# Shaping a minibinder for a bacterial alpha/beta hydrolase

Target, a bacterial alpha/beta hydrolase: MTHYFIIPGYQGSGADHWQTWIESTQPNFHRIQQRDWDNPDIEEWADNIDKAIAGYDPESVVLVAHSLGCLTVAEWVKRYNRRVKAALLVAPPDVDVIREKVDDRLVRETPTQRIPFRTTLVASTNDPWMKIERAEYYARNWGSEFINIGEAGHINSLSGYGEWQQGLEILKKLG

Starting binder: MTKEERRKRVEALYAQIESVAKQLRREGGGNPELRKELRRLIWLLMDNSDYEEAREFLRRLARR

Predicted complex (target, then binder):
């Protein structure tokens, strides 16, 4: 039986977010808990992934991440060097954009090491946080299947991604 | 949301950012709650913008 772990980004993915829609309409979804969604700590957030999945067979675990949550998964791989069944990585942000525009202490760098399990990276051509070419660069380094879904903004509720059927179909191929 | 509604929201976020940044500077720049709020507002501005609008508003902020 596959268990899905929702890994939100900054502010925790509210009621209108596709992660919330999938969680509320599909069985076996678990949202990762964090101490402070408004004050990210990527190392702490990665530790909480490891704690949340510890009671599950790794081959039954699929991670479902958005935005800063994608960087959290990459950090978790770096720190723990563990495997799970798969991960869906939706709209990772460019660390250089975060450091330059928001806070140079929030994330120092994105790990570029290969992720040792199946991943799919979904990117948007007009994401304000990540140029499509840079997203493809990370996909190559991480070893991810790369899906470009066109002009989808940051793939969040504001860009129209609340009920996201295409995303659910992509996710089911991993589970 | 219409293009005009989104533009109005973005301009309001920019104004809030300017207000918080000014208050932070007046208090010496070290206030952790104002820094947290400023980060939150900049993140919201980016999330509410398309790529070109986000670049324009951030250029405006940098000139301050």
């Amino acid at each position: 039986m596959t268990h899905y772990f929702i890994i939100p980004g900054y502010q925790g993915s509210g009621a209108d977010h596709w992660q919330t829609w999938i969680e509320s309409t599909q069985p076996n979804f678990h949202r990762i808990q964090q101490r402070d969604w408004d004050n990210p700590d990527i190392e702490e957030w990665a530790d909480n992934i490891d704690k949340a999945i510890a009671g599950y067979d790794p081959e039954s675990v699929v991670l479902v991440a958005h935005s800063l949550g994608c960087l959290t998964v990459a950090e978790w791989v770096k720190r723990y060097n563990r495997r799970v069944k798969a991960a869906l990585l939706v709209a990772p942000p460019d660390v250089d954009v975060i450091r330059e525009k928001v806070d140079d202490r929030l994330v120092r760098e994105t790990p570029t090491q290969r992720i040792p399990f199946r991943t799919t990276l979904v990117a948007s051509t007009n994401d304000p946080w990540m140029k499509i070419e840079r997203a493809e660069y990370y996909a190559r380094n991480w070893g991810s299947e790369f899906i470009n879904i066109g002009e989808a903004g940051h793939i969040n509720s504001l860009s129209g991604y609340g009920e996201w059927q295409q995303g659910l179909e992509i996710l089911k191929k991993l589970g | 949301m219409t293009k005009e509604e989104r533009r109005k929201r973005v301009e309001a976020l920019y104004a809030q950012i300017e207000s918080v940044a000014k208050q932070l500077r007046r208090e010496g720049g070290g206030n952790p709650e104002l820094r947290k709020e400023l980060r939150r507002l900049i993140w919201l501005l980016m999330d509410n913008s398309d790529y070109e609008e986000a670049r324009e508003f951030l250029r405006r902020l940098a000139r301050r």

All structures and binding changes here are computed predictions, not laboratory measurements.

## The surface around target W129 and K101

Problem: With the starting binder as the template, or best design so far, would R40Q+D47S+L58V tighten or loosen the grip on the target?

Solution: Loosen it, in the prediction. In the template, binder D47 on helix 2 hydrogen-bonds to target W129, binder L58 on helix 3 rests against target K101, and binder R40 grazes target Y10 and Q11. The mutant cannot be placed reliably, so its contacts offer no explanation.

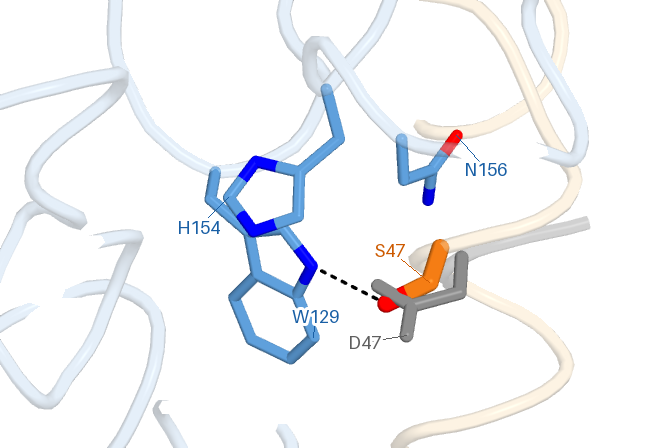
D47S beside target W129, H154 and N156, with the old side chain gray, the new one orange and target residues blue. In every panel, a dashed line is a polar contact in that particular model; the text goes by what most predictions agree on, which may be fewer bonds.

Problem: Could R40K+M46F+R55D cost the binder some of its grip?

Solution: No, the predicted grip tightens, and this mutant becomes the template. Binder R55 sits near the equally positive target K101, whereas D55 forms a salt bridge with it. Binder F46 lies against target K101 and W129 instead of P128 and W129. Binder K40 gains a salt bridge to target D38 and a backbone hydrogen bond to target Y10. Turning repulsion into attraction plausibly helps, but no substitution is isolated.

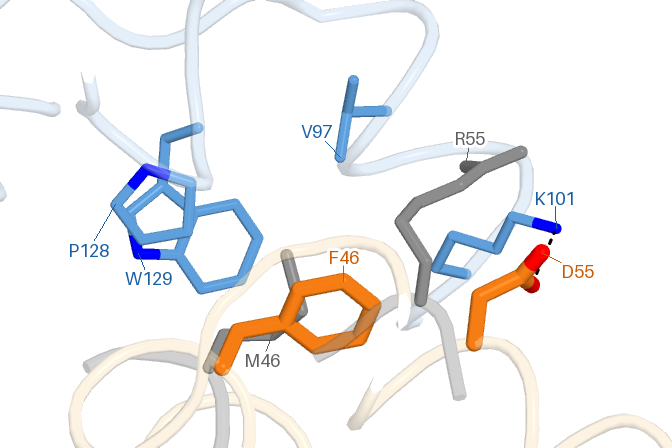
M46F+R55D with target V97, K101, P128 and W129.

Problem: Is R63A harmful or helpful to the complex?

Solution: Harmful, as modelled, so R63 stays. Neither side chain at this helix 3 position keeps contact with the target, leaving the loss unexplained.

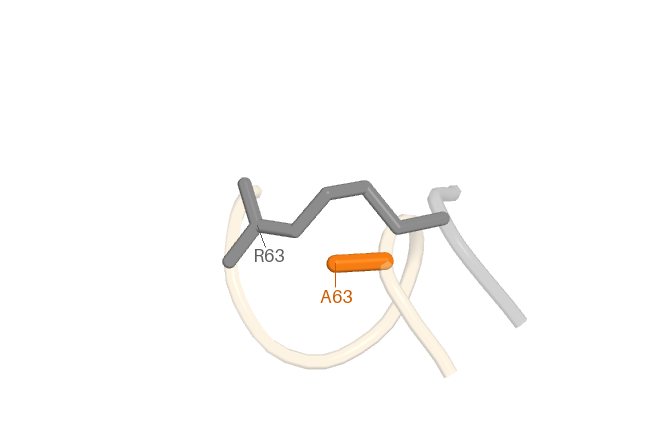
R63A, with no target residue near enough to draw.

Problem: Is the R35M+D47P+D55R mutant going to bind worse?

Solution: Yes, it is predicted to be far worse, with no dependable placement. The substitutions remove the binder acids that hold target W129 and K101, and proline may also distort helix 2. The contribution of M35 is unknown.

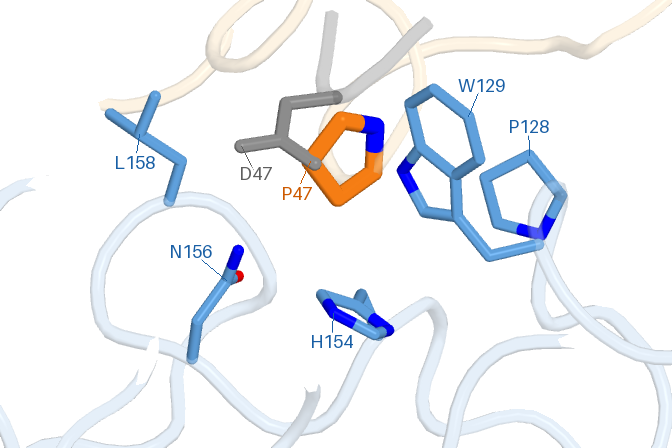
D47P with target P128, W129, H154, N156 and L158.

Problem: How would F46Y+N48V change the binder's engagement?

Solution: It strengthens predicted engagement, and both substitutions are kept. Binder Y46 retains the ring's packing, adds contact with target P128 and hydrogen-bonds to target K101. Binder V48 loses the faint contact N48 has with target L158, while binder R39 switches its salt bridge from target D103 to D104. The contacts point toward the tyrosine, without separating the two substitutions.

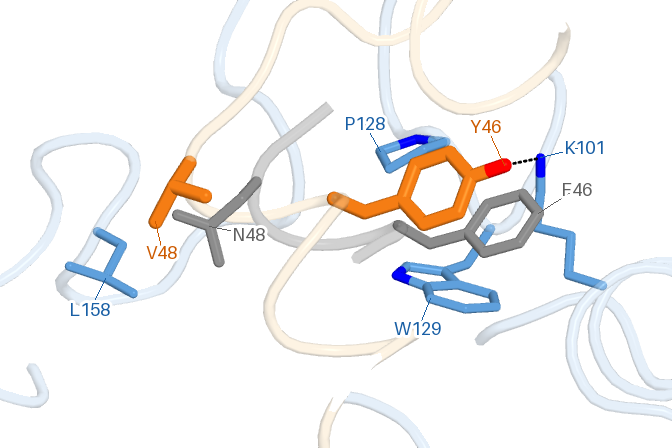
F46Y+N48V with target K101, P128, W129 and L158.

## Along binder helix 2 and the neighboring helix 3

Problem: Would R35E+R59A tighten or loosen the grip?

Solution: Neither, the prediction suggests, and the template stands. Binder R35 hydrogen-bonds to the backbone of target D103, whereas E35 only brushes target R105. Binder R39 moves its salt bridge back to target D103, perhaps compensating. Binder position 59 has no lasting contact either way.

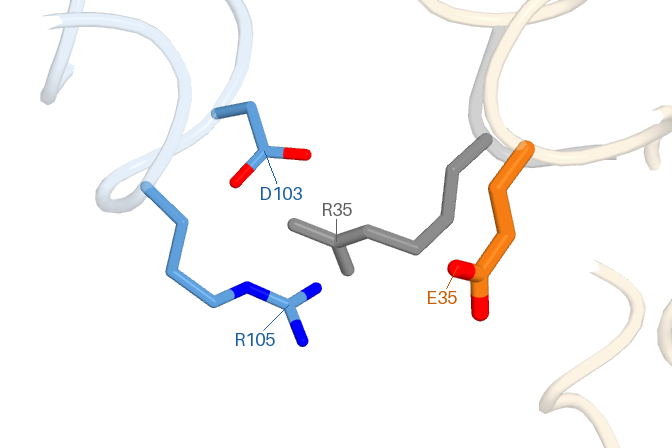
R35E with target D103 and R105.

Problem: Could Y46D+L58W cost the binder some of its grip?

Solution: Yes, the modelled grip loosens greatly, and no reliable complex emerges. Aspartate removes the binder ring that covers target K101, P128 and W129, while tryptophan adds bulk beside that lysine. Lost packing, crowding or both could be responsible.

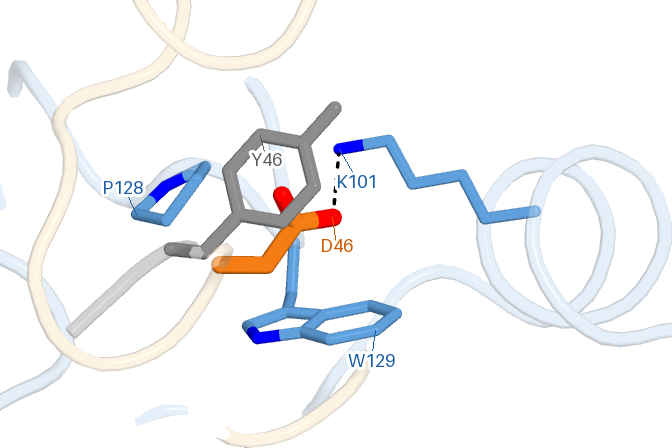
Y46D with target K101, P128 and W129.

Problem: Does D47E harm or help the complex?

Solution: It is predicted to help, and it joins the template. Binder D47 by now only leans on target L158. E47 keeps that contact, hydrogen-bonds to target W129 and N156, and lies against target W129 and H154. Since the charge is unchanged, the extra methylene probably supplies useful reach into these loops.

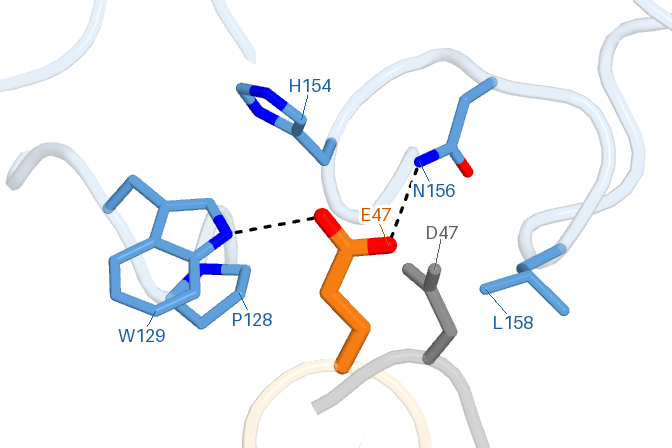
D47E with target P128, W129, H154, N156 and L158.

Problem: Is the Y46F mutant going to bind worse?

Solution: No, computed binding is about equal, and Y46 stays. Both rings rest on target K101 and W129, and in this template the tyrosine no longer hydrogen-bonds to the lysine. The ring therefore seems to matter more than the hydroxyl, which also cautions against crediting that group for the F46Y+N48V gain.

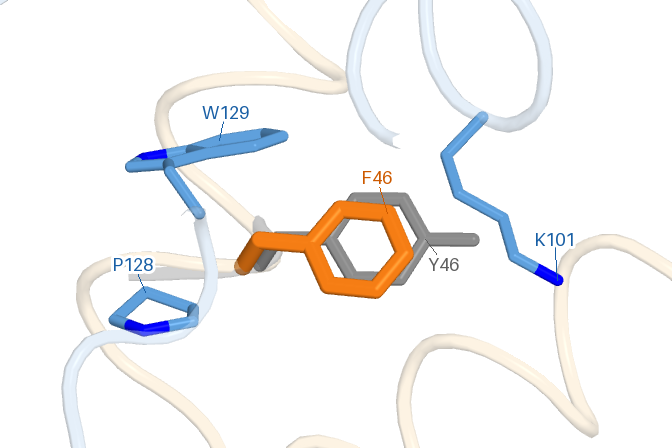
Y46F with target K101, P128 and W129.

Problem: How would D55E change engagement?

Solution: It weakens modelled engagement, so D55 stays. Either acid pairs with target K101, but binder I42 and W43 lose their packing against target V102. The longer side chain may shift how the helices sit, suggesting that extra reach helps only where the spacing calls for it.

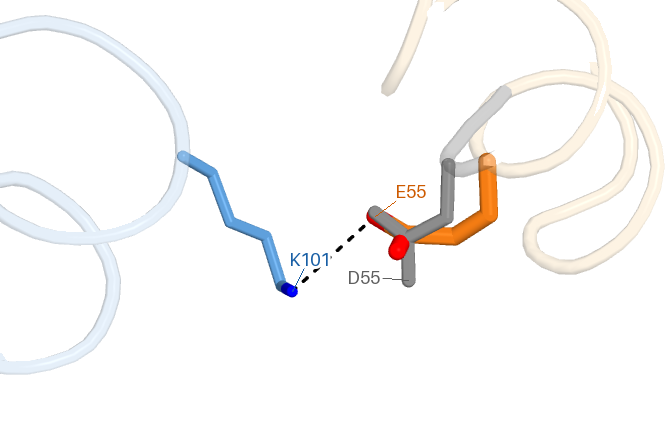
D55E with target K101.

## From target D38 and N39 across to W129

Problem: Would K36S+I42K+Y51E tighten or loosen the grip?

Solution: Tighten it, by prediction, and all three enter the template. Binder position 36 trades a salt bridge with target D36 for a hydrogen bond to target N39. Binder K42 touches target V102 as isoleucine does, presumably through its hydrocarbon stem. Binder E51 keeps the packing on target K101 and adds a salt bridge, a plausible but unisolated source of the gain.

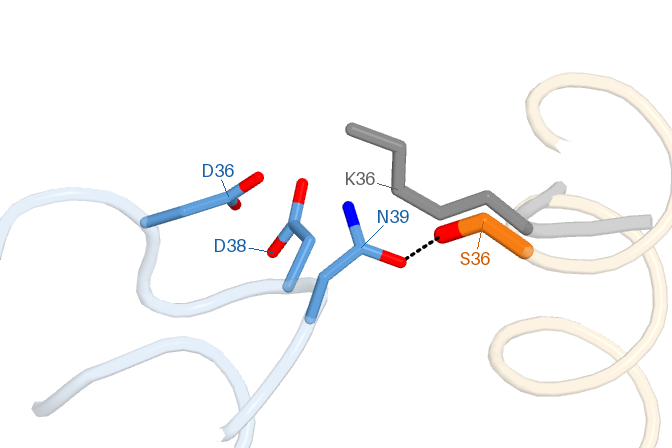
K36S with target D36, D38 and N39.

Problem: Could R39K+K40Y+W43F cost the binder some grip?

Solution: Yes, the predicted grip loosens sharply. Binder R39 engages target N39, V102, D103 and L106, whereas K39 manages only a salt bridge to target D104. Binder Y40 loses the salt bridge to target D38 and the backbone hydrogen bond to target Y10. Binder F43 still meets the tryptophan's hydrophobic partners. Lost polar contacts may explain the drop, although the smaller ring could contribute.

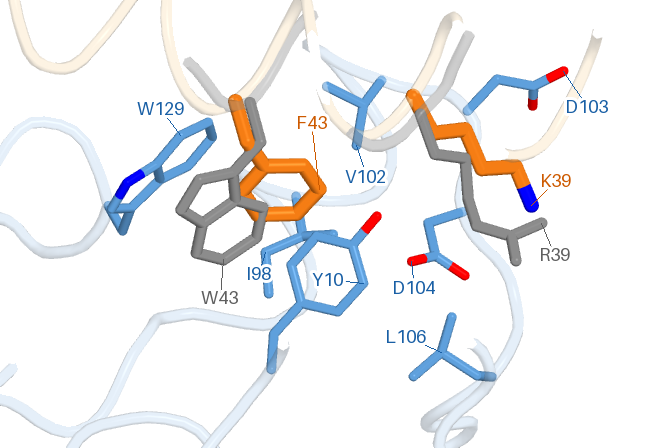
R39K+W43F with target Y10, I98, V102, D103, D104, L106 and W129.

Problem: Is R39E+E47M harmful or helpful?

Solution: Very harmful, as computed, leaving the binder's placement uncertain. Binder E39 puts an acid where arginine pairs with target D103, probably creating repulsion. Binder M47 lacks the carboxylate that suits hydrogen bonding to target W129 and N156. Either change could dominate.

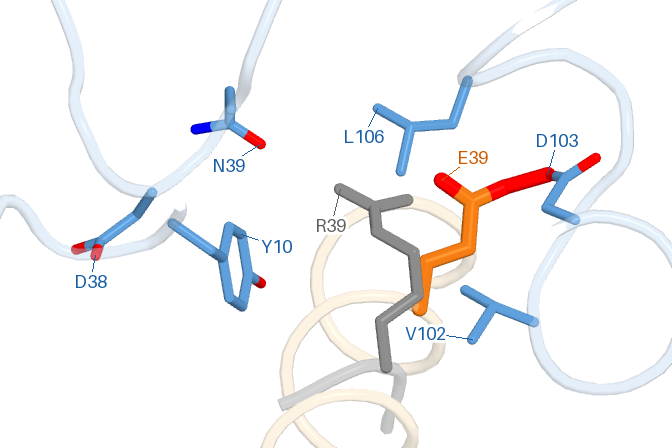
R39E with target Y10, D38, N39, V102, D103 and L106.

Problem: Is the K42W+E47T+E51Q mutant going to bind worse?

Solution: Yes, far worse in the prediction. Binder T47 keeps a hydrogen bond to target W129 but loses target H154, N156 and L158. The neutral binder Q51 forfeits the salt bridge to target K101, and binder W42 leaves target V102. These losses probably add up.

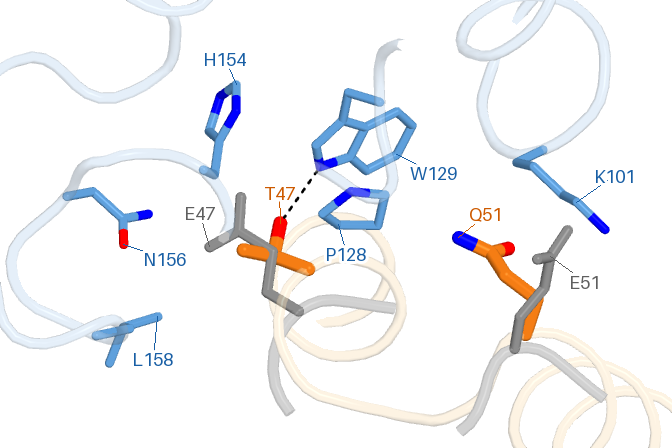
E47T+E51Q with target K101, P128, W129, H154, N156 and L158.

## The target's K101 to R105 stretch and its surroundings

Problem: How would R9Y+R35G+D55A change engagement?

Solution: It leaves predicted engagement about unchanged, and the template stands. On helix 1, binder position 9 only skims target L158 with either side chain. Binder G35 removes a positive charge near target R105, while binder A55 gives up a salt bridge to target K101. Relief and loss may cancel.

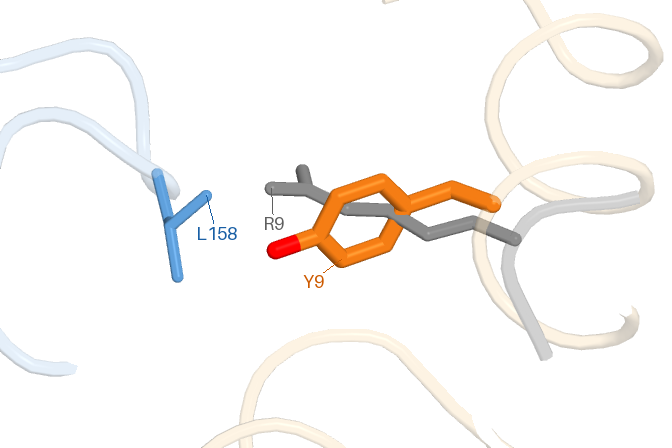
R9Y with target L158.

Problem: Would R35Y+K40H+E51D tighten or loosen the grip?

Solution: Likely neither, as modelled, so none is kept. Binder Y35 gains hydrogen bonds to target D103 and R105, and binder H40 exchanges the salt bridge to target D38 for a hydrogen bond to target Q11. Binder D51 still pairs with target K101, but binder D55 no longer does. New contacts appear to offset lost ones.

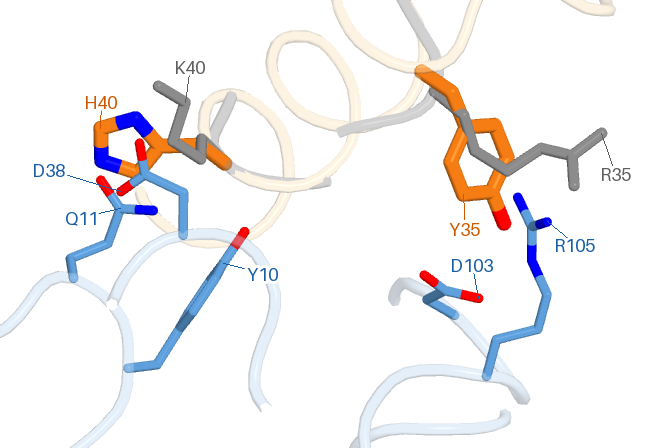
R35Y+K40H with target Y10, Q11, D38, D103 and R105.

Problem: Could Y46L+E47N cost the binder some of its hold?

Solution: Yes, the computed hold loosens. Binder L46 still touches target K101 and W129, but binder N47 retains only the hydrogen bond to target W129. Binder E51 also swings from target K101 to K131. This fits a need for glutamate's reach at binder position 47, though losing the aromatic ring may matter too.

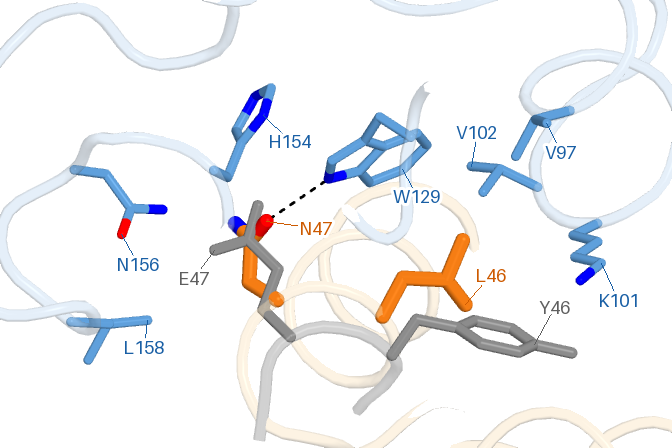
Y46L+E47N with target V97, K101, V102, W129, H154, N156 and L158.

Problem: Is R35E+A54Y harmful or helpful to the complex?

Solution: Helpful, in the prediction, and both are kept. Binder E35 replaces a like-charge encounter with a salt bridge to target R105. On helix 3, where A54 has no lasting contact, binder Y54 lies against target K101 and hydrogen-bonds to its backbone. Binder Y46 gains target V97 and P128, while binder E47 loses target H154. R35E is neutral alongside R59A, hinting at a role for Y54, but the templates differ and neither substitution is tested alone.

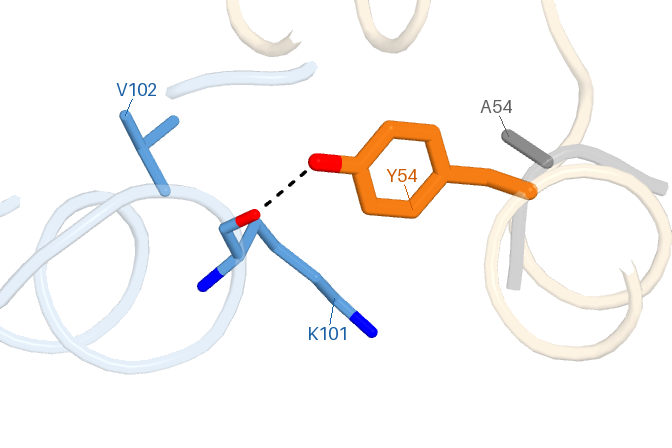
A54Y with target K101 and V102.

## The whole interface

The R35E+A54Y mutant is the best design overall, with a confidently modelled interface and far better predicted binding than the start. It carries R35E+K36S+R40K+I42K+M46Y+D47E+N48V+Y51E+A54Y+R55D.

Final binder: MTKEERRKRVEALYAQIESVAKQLRREGGGNPELESELRKLKWLLYEVSDEEEYDEFLRRLARR

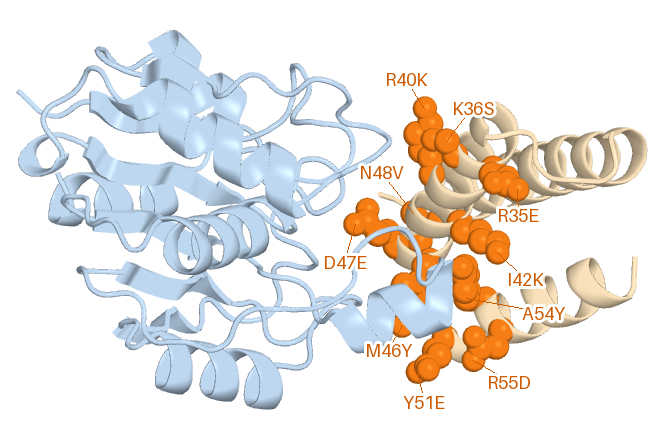
The final complex, with the target pale blue, the binder pale orange and side chains that differ from the start as orange spheres.

The predictions favor an aromatic center on binder helix 2. Binder W43 covers target Y10, I98, L106 and W129, and either tyrosine or phenylalanine at binder position 46 fits against target K101 and W129. Beside them, glutamate is preferred at 47, where it hydrogen-bonds to target W129 and outperforms aspartate in a direct comparison.

Around that center, they favor complementary charges. Binder R39 pairs with target D103, binder K40 with target D38, and binder E35 with target R105, although positions 35 and 40 tolerate alternatives in some combinations. Target K101 is surrounded from helix 3 by binder E51, Y54 and D55, with aspartate preferred to glutamate at 55.

The predictions argue against removing binder R63, for reasons the contacts do not show. On the weaker evidence of combined substitutions, they also disfavor replacing binder R39, putting an acid at 46, using proline, methionine or a short side chain at 47, and facing target K101 with a positive charge at 55.